# Side-chain recognition at the strands of a YCII-related domain

The target was a YCII-related domain-containing protein from the fungal family Dacrymycetaceae.

Target sequence: MADAAPRRAHIRPKHIAVANKRRASGQIVMGGAILDKAGNMVGSGMVLRAETEEEAWAVIKADHYWANNVWDKEKIIVRPFRINGLPQAQAKL

Its site consisted mainly of β-strands, bordered by helices and loops. The binder, a 70-residue miniprotein, paired its own strand with target strands on both sides and laid two helices against the adjoining surface.

Starting binder: SEEEGFAVVADYKDGSESGLSILEVEILFLKQMIKRFKALLKKAGKSKFYKQMIKKLKKLLKEAEEELAQ

This is the structural model for those sequences.
């Protein structure tokens, strides 16, 4: 498959805007670009709040990176990851 | 756990020249997230949430590293 780097650069502002909304709502607990040892972006990672794997896939498939083939659709891992408590401990209440 | 969640790792389409399998990209993600939560825990001083997240991420990392070694 062709290199996705130009597509990634073009689509990234839209991807980040949606990701920021999902972080604000708590749907994304954390995430970001995955870097290799040289510091190159090689993928995306995130921890999602979702009740089922189907809901997690709906978030993935709604992403601009999915729609524009920035992600390799054949190379996505989804693992159950139970979330206990609030993600806001750093906010110091 | 009272809340459901998922860890997601997605490789970029420019990927074969990186030389990394999806499992190796997952290992990078898990290491980077553990490092980030450890920094947040240190800044917070105490956090049951950050400690639990670190423990869960370490379990996933061990499983991924064992799978890679097969």
């Amino acid at each position: 498959m062709a290199d996705a780097a130009p597509r990634r650069a073009h689509i990234r502002p839209k991807h980040i805007a949606v990701a920021n909304k999902r972080r604000a709502s708590g749907q994304i607990v954390m995430g970001g670009a995955i870097l290799d040892k040289a510091g190159n972006m090689v993928g995306s990672g995130m921890v999602l709040r979702a009740e089922t794997e189907e809901e997690a896939w709906a978030v993935i498939k709604a992403d601009h990176y999915w729609a524009n083939n920035v992600w390799d659709k054949e190379k996505i891992i989804v693992r159950p990851f139970r979330i206990n408590g609030l993600p806001q401990a750093q906010a110091k209440l | 756990s009272e809340e459901e969640g998922f860890a997601v790792v997605a490789d970029y389409k420019d990927g074969s020249e990186s030389g990394l399998s999806i499992l190796e990209v997952e290992i990078l993600f898990l290491k980077q997230m553990i490092k980030r939560f450890k920094a947040l825990l240190k800044k917070a001083g105490k956090s049951k949430f950050y400690k639990q997240m670190i423990k869960k991420l370490k379990k996933l990392l061990k499983e991924a590293e064992e799978e890679l070694a097969q």

All structures and binding effects were evaluated by computer modelling, not by experiment. Every edit was made in the binder, and each mutant was built on the best design so far, called the current lead.

## 1. E3M and Y12W

Binder Glu3 formed a salt bridge with target Arg49, while loop residue Tyr12 lay against target Arg8, Met41 to Gly43, Tyr65, Val70 and Trp71. The mutant was predicted to bind more strongly than the starting design, and both edits were kept. Met3 packed against Arg49, and Trp12 additionally reached target Ser44. Broader packing may have helped, although neither edit was tested alone.

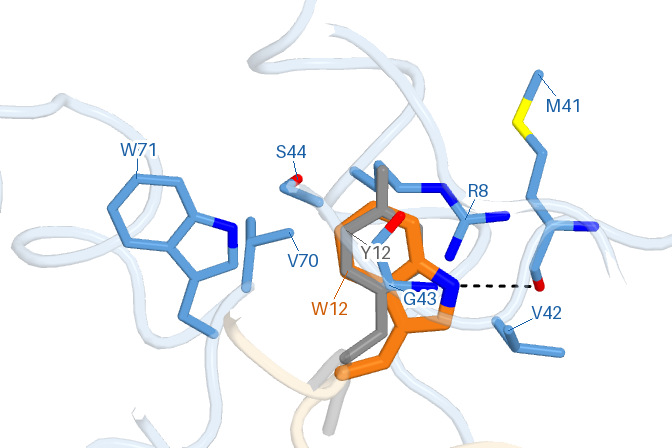
Y12W beside target Arg8, Met41, Val70 and Trp71, with the old side chain gray, the new one orange and target residues blue. Here and below, any dashes link polar atoms that lie close in one sampled model; a bond that most other predictions lack is treated as absent in the text.

## 2. M3Y and W12D

Binder Met3 touched target Arg49, and Trp12 covered the patch around target Val42 and Trp71. Following these edits, the target was expected to be bound about as well as by the current lead, which stayed. Asp12 gave up most of that packing but formed a salt bridge with target Arg8, while Tyr3 spread onto target Phe81 and Leu86. Gains and losses may have cancelled.

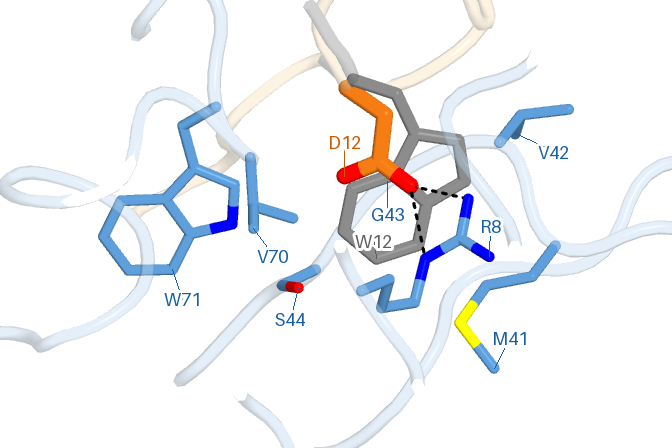
W12D with target Arg8, Val42 and Trp71.

## 3. E2R and V9R

Binder Glu2 paired with target Arg82, and strand residue Val9 made a backbone hydrogen bond with target Ile77. In predicted binding, the mutant was a long step backward from the current lead. Arg2 lost the salt bridge, and Arg9 lay against target Ile34. Placing a charge beside that hydrocarbon side chain probably added to the cost.

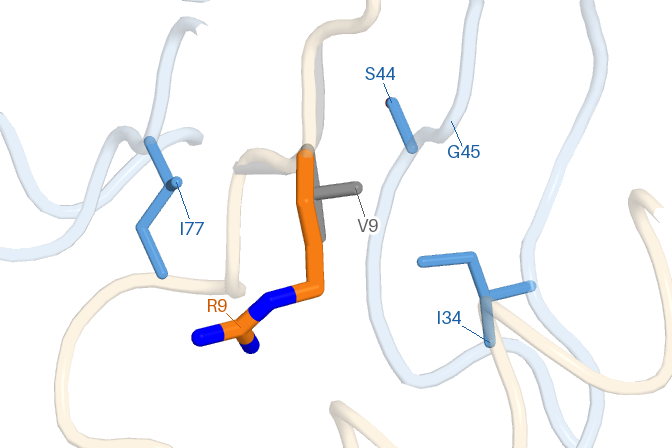
V9R with target Ile34, Ser44, Gly45 and Ile77.

## 4. D11V

Binder Asp11, at the strand's end, made backbone hydrogen bonds with target Asp72 and Lys75 and rested against the latter. This mutant was computed to bind more strongly and became the current lead. Val11 made the same contacts, so these did not explain the gain. Valine's preference for β-strands, or the removal of a negative charge near Asp72, may have been responsible.

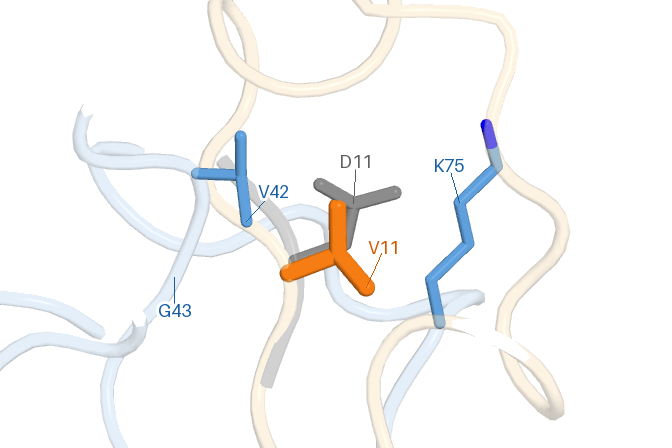
D11V with target Val42, Gly43 and Lys75.

## 5. L28S and F49H

In the binder's helices, Leu28 touched target Asp36, and Phe49 lay against target Val29, Ile83 and Leu86. After these edits, the target was predicted to be bound less well than by the current lead. Ser28 only grazed the surface, and His49 traded its hydrophobic partners for target Asn84 and Gly85. Its hydrogen bond to Asn84 apparently did not repay the lost packing.

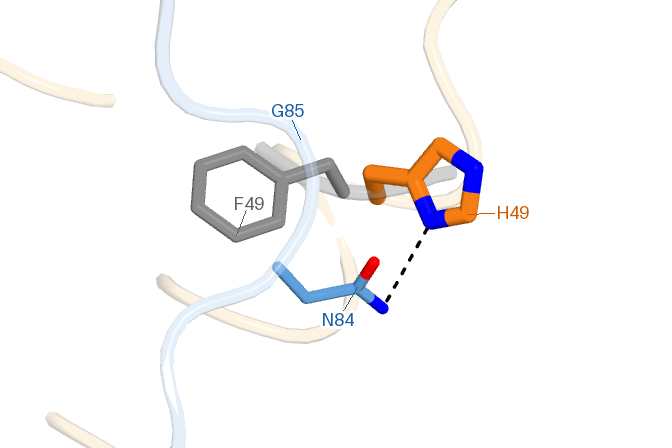
F49H with target Asn84 and Gly85, the old binder superimposed on the new pose.

## 6. M3E, A7Q and W12K

Binder Met3 touched target Arg49, Phe81 and Ile83, Ala7 bonded to the backbone of target Arg79, and Trp12 lay against target Arg8 and its neighboring patch. For modelled binding, the combination was a setback relative to the current lead. Glu3 regained the Arg49 salt bridge, Gln7 met Phe81, and Lys12 retained only target Val42. Unlike aspartate, lysine could not offset lost packing by pairing with Arg8, a possible contributor.

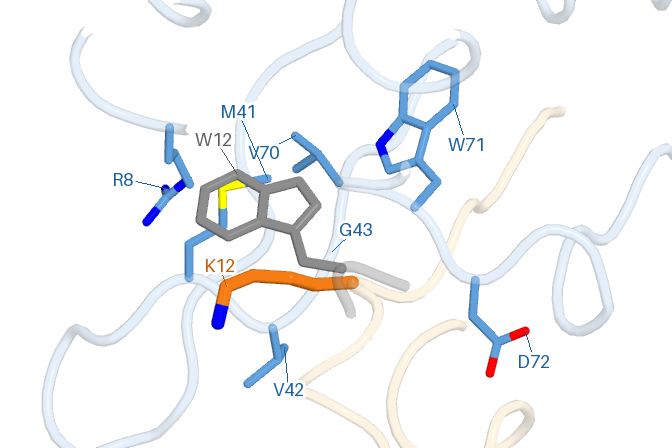
W12K with target Arg8, Val42 and Trp71.

## 7. E26K, Q52E and E67D

Binder Glu26 and Glu67, one on each helix, both formed salt bridges with target Arg79, while Gln52 touched target Ile83 and Asn84. The mutant was predicted to bind far more weakly than the current lead. Lys26 kept only target Ile77, and neither Glu52 nor the shorter Asp67 held a stable contact. Depriving Arg79 of both acidic partners was a likely cause.

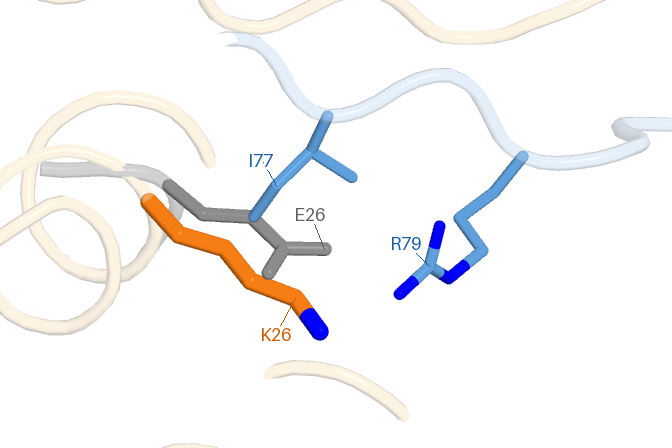
E26K with target Ile77 and Arg79.

## 8. W12F and E67F

Binder Trp12 packed around target Val42 and hydrogen-bonded to target Ser44; Glu67 paired with target Arg79. With these edits, the target was expected to be bound worse than by the current lead. Phe12 still packed broadly but lacked the Ser44 bond, and Phe67 found no lasting partner. Either lost polar interaction could have mattered.

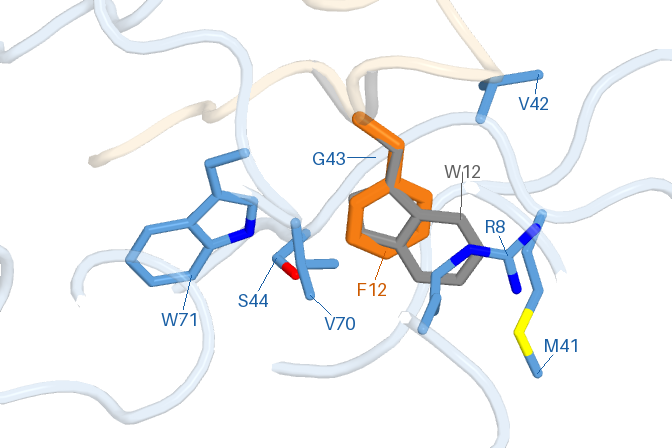
W12F with target Arg8, Val42, Ser44 and Trp71.

## 9. V8H, F37Y and K48I

Binder Val8 sat among target Met46, Leu48 and Ile60, Phe37 touched target Val29 and Met30, and Lys48 bonded to the backbone of target Gly85. In computed binding, this set was a step down from the current lead. His8 exchanged Leu48 for target Trp71, Tyr37 lost Val29, and Ile48 disengaged. A polar ring plausibly suited the hydrophobic surroundings of binder position 8 poorly.

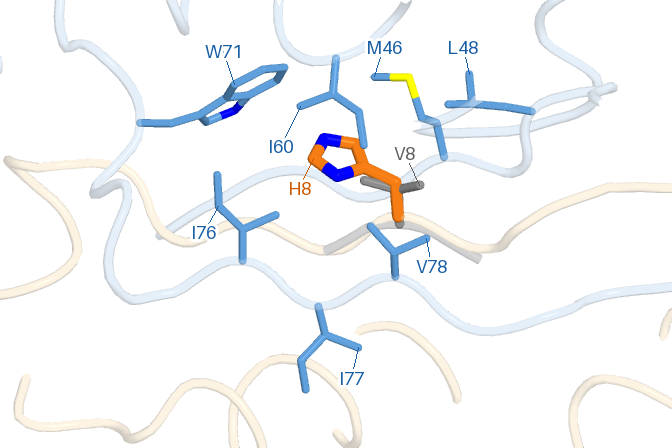
V8H with target Met46, Leu48, Ile60 and Trp71.

## 10. A7V

Binder Ala7 engaged target Arg79 through the backbone alone. The mutant was predicted to bind about as strongly as the current lead and was not adopted. Val7 preserved the strand pairing and reached target Phe81, but this extra packing seemed to be worth little by itself.

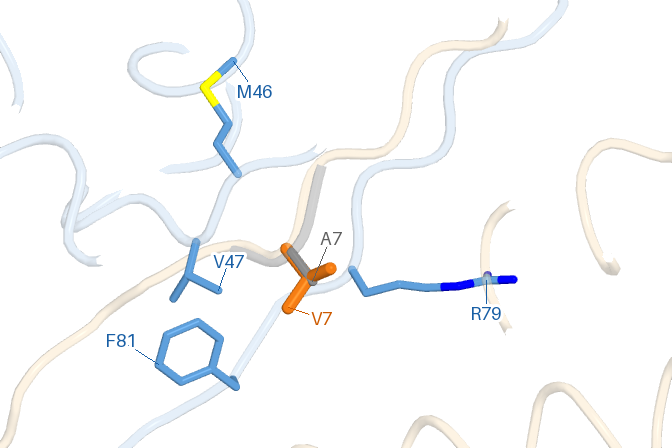
A7V with target Arg79 and Phe81.

## 11. F6W, S18F and F29L

Binder Phe6 lay among target Ala50, Ala56, Val78 and Pro80, loop residue Ser18 skimmed target Asp36 and Val42, and Phe29 covered target Ile34, Gly45 and Met46. Following these edits, the model had the target bound much less well than by the current lead. Trp6 kept its neighbors, Phe18 made no stable contact, and Leu29 lost Met46. Leucine may have covered the target strand less effectively than a flat ring.

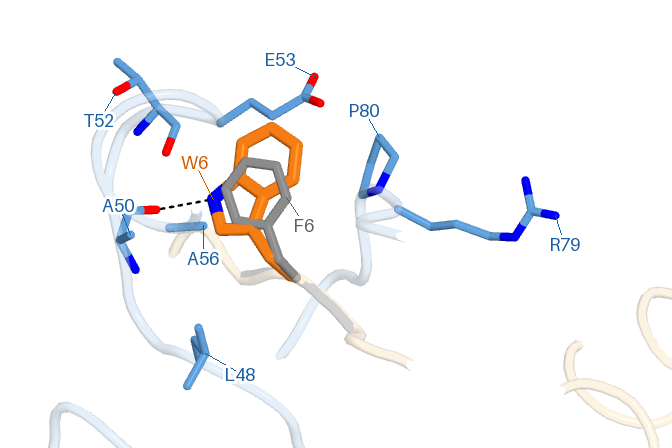
F6W with target Leu48, Ala50, Ala56 and Pro80.

## 12. L28M, F29Y and K48A

Binder Leu28 touched target Asp36, Phe29 lay over target Ile34, Gly45 and Met46, and Lys48 bonded to target Gly85. In predicted binding, the mutant fell far behind the current lead. Met28 kept its contact, Ala48 had none, and Tyr29 hydrogen-bonded to the Met46 backbone instead of packing there. Burying a hydroxyl beside the paired strands may have been costly, though the edits were not separated.

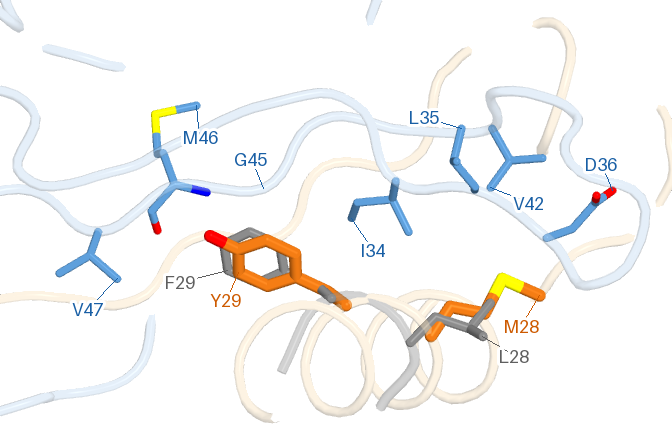
F29Y and L28M with target Ile34, Asp36, Gly45 and Met46.

## 13. F6W

Binder Phe6 occupied the space between target Ala56 and the strand carrying Val78 and Pro80. This single mutant was computed to bind more weakly than the current lead. Trp6 retained most contacts and added a hydrogen bond to the backbone of target Ala50, so the contacts offered little explanation; the larger ring perhaps fitted less comfortably. The steeper decline in mutant 11 suggested an additional cost from S18F or F29L.

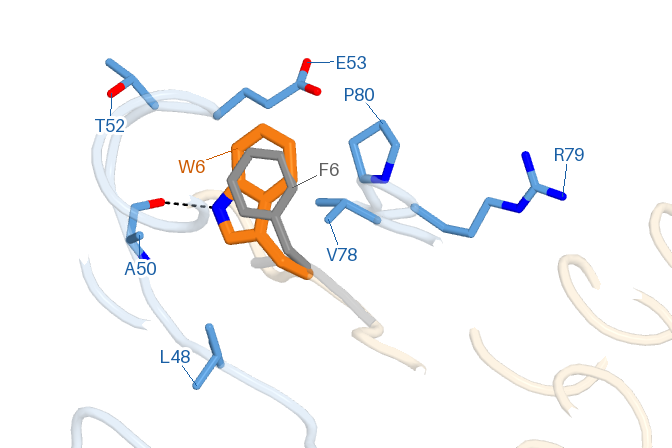
F6W with target Ala50, Glu53, Val78 and Pro80.

## 14. K35R

Binder Lys35, on the first helix, had no persistent contact with the target. After the edit, the target was expected to be bound about as well as by the current lead, which was retained. Arg35 likewise stayed clear, as might be expected of a charge-preserving exchange outside the interface.

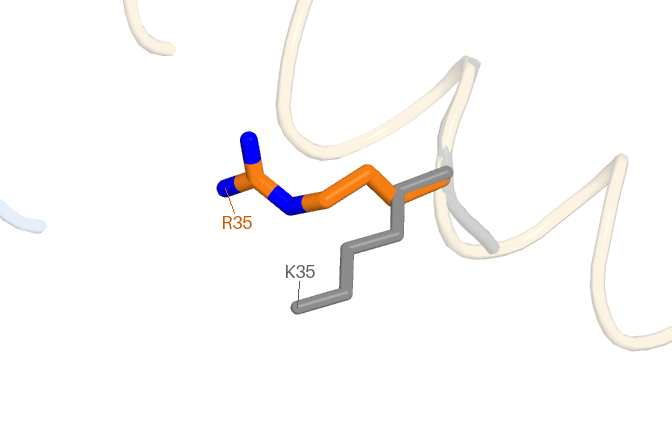
K35R, with no target residue close enough to be drawn.

## 15. E2N, A7V and E17P

Binder Glu2 touched target Asn84, Ala7 paired with the backbone of target Arg79, and loop residue Glu17 had no stable partner. In predicted binding, the mutant improved on the current lead, and all three edits were carried forward. Asn2 added target Arg82, Val7 reached target Phe81, and Pro17 remained off the target. Since A7V alone had been neutral, the gain probably involved the other edits, perhaps through proline stiffening the loop.

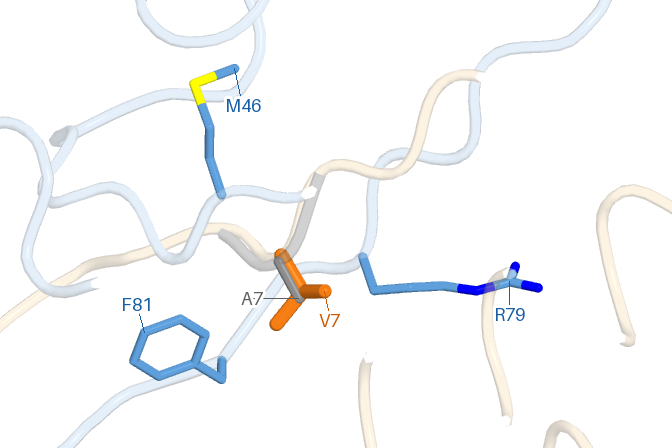
A7V with target Met46, Arg79 and Phe81.

## 16. E4R, V9K and K13R

Binder Glu4 formed a salt bridge with target Arg82, Val9 paired with target Ile77, and Lys13 contacted target Val70 and Asp72. The mutant was modelled as binding far more weakly than the current lead. The backbone bonds survived and Arg13 added target Asn69, but Arg4 now lay near Arg82 and Lys9 near target Arg79. Repulsion between like charges was the likely reason.

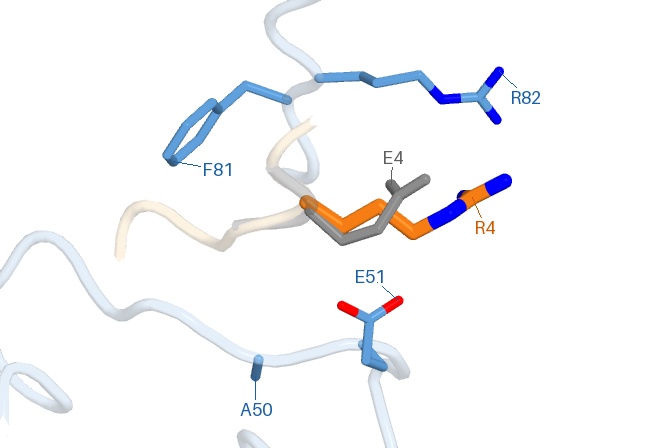
E4R with target Ala50, Glu51, Phe81 and Arg82.

## 17. R36V

Binder Arg36, on the first helix, rested against target Met30. Following this edit, the target was predicted to be bound about as well as by the current lead, which remained unchanged. Val36 also touched Met30, suggesting that this contact needed only a little hydrocarbon surface and no charge.

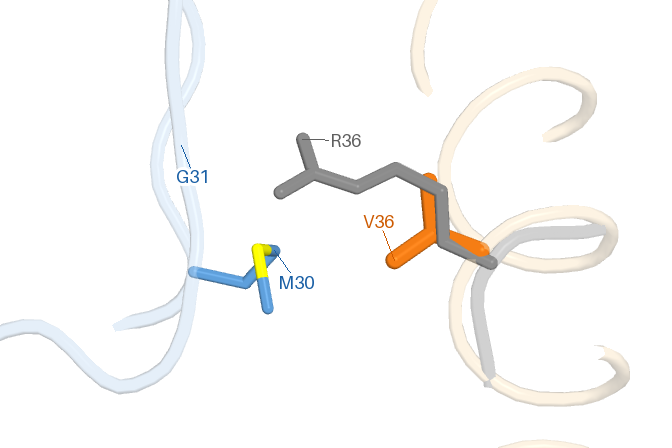
R36V with target Met30 and Gly31.

## The resulting design and the target's preferences

The best design was mutant 15, carrying E2N, E3M, A7V, D11V, Y12W and E17P. It was predicted to bind far better than the starting design, with a confidently modelled interface.

Final binder: SNMEGFVVVAVWKDGSPSGLSILEVEILFLKQMIKRFKALLKKAGKSKFYKQMIKKLKKLLKEAEEELAQ

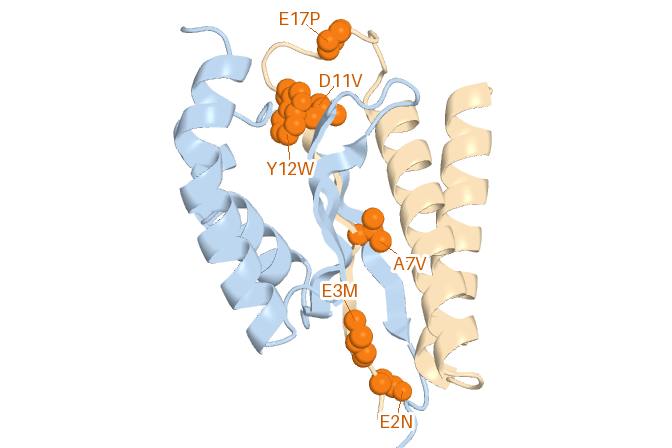
The whole final complex, with the target pale blue, the binder pale orange and the side chains that differ from the start as orange spheres.

The predictions favored a binder strand, spanning positions 3 to 11, paired with the target backbone on both sides. Along it they preferred phenylalanine to tryptophan at 6 and valine to aspartate at 11, the clearest single-edit lessons.

Combined edits gave less certain support for small hydrophobic residues at binder positions 8 and 9, and for phenylalanine at 29 and 49, against the target's nonpolar patches. Binder Trp12 offered broad packing, although aspartate facing target Arg8 was tolerated alongside Tyr3. Binder positions 35 and 36 accepted the substitutions tried.

The predictions also favored glutamate at binder positions 26 and 67 for target Arg79, and at 4 for target Arg82. They argued against positive charges near those arginines, including at binder position 9, and against trading snug hydrophobic packing for an extra hydrogen bond.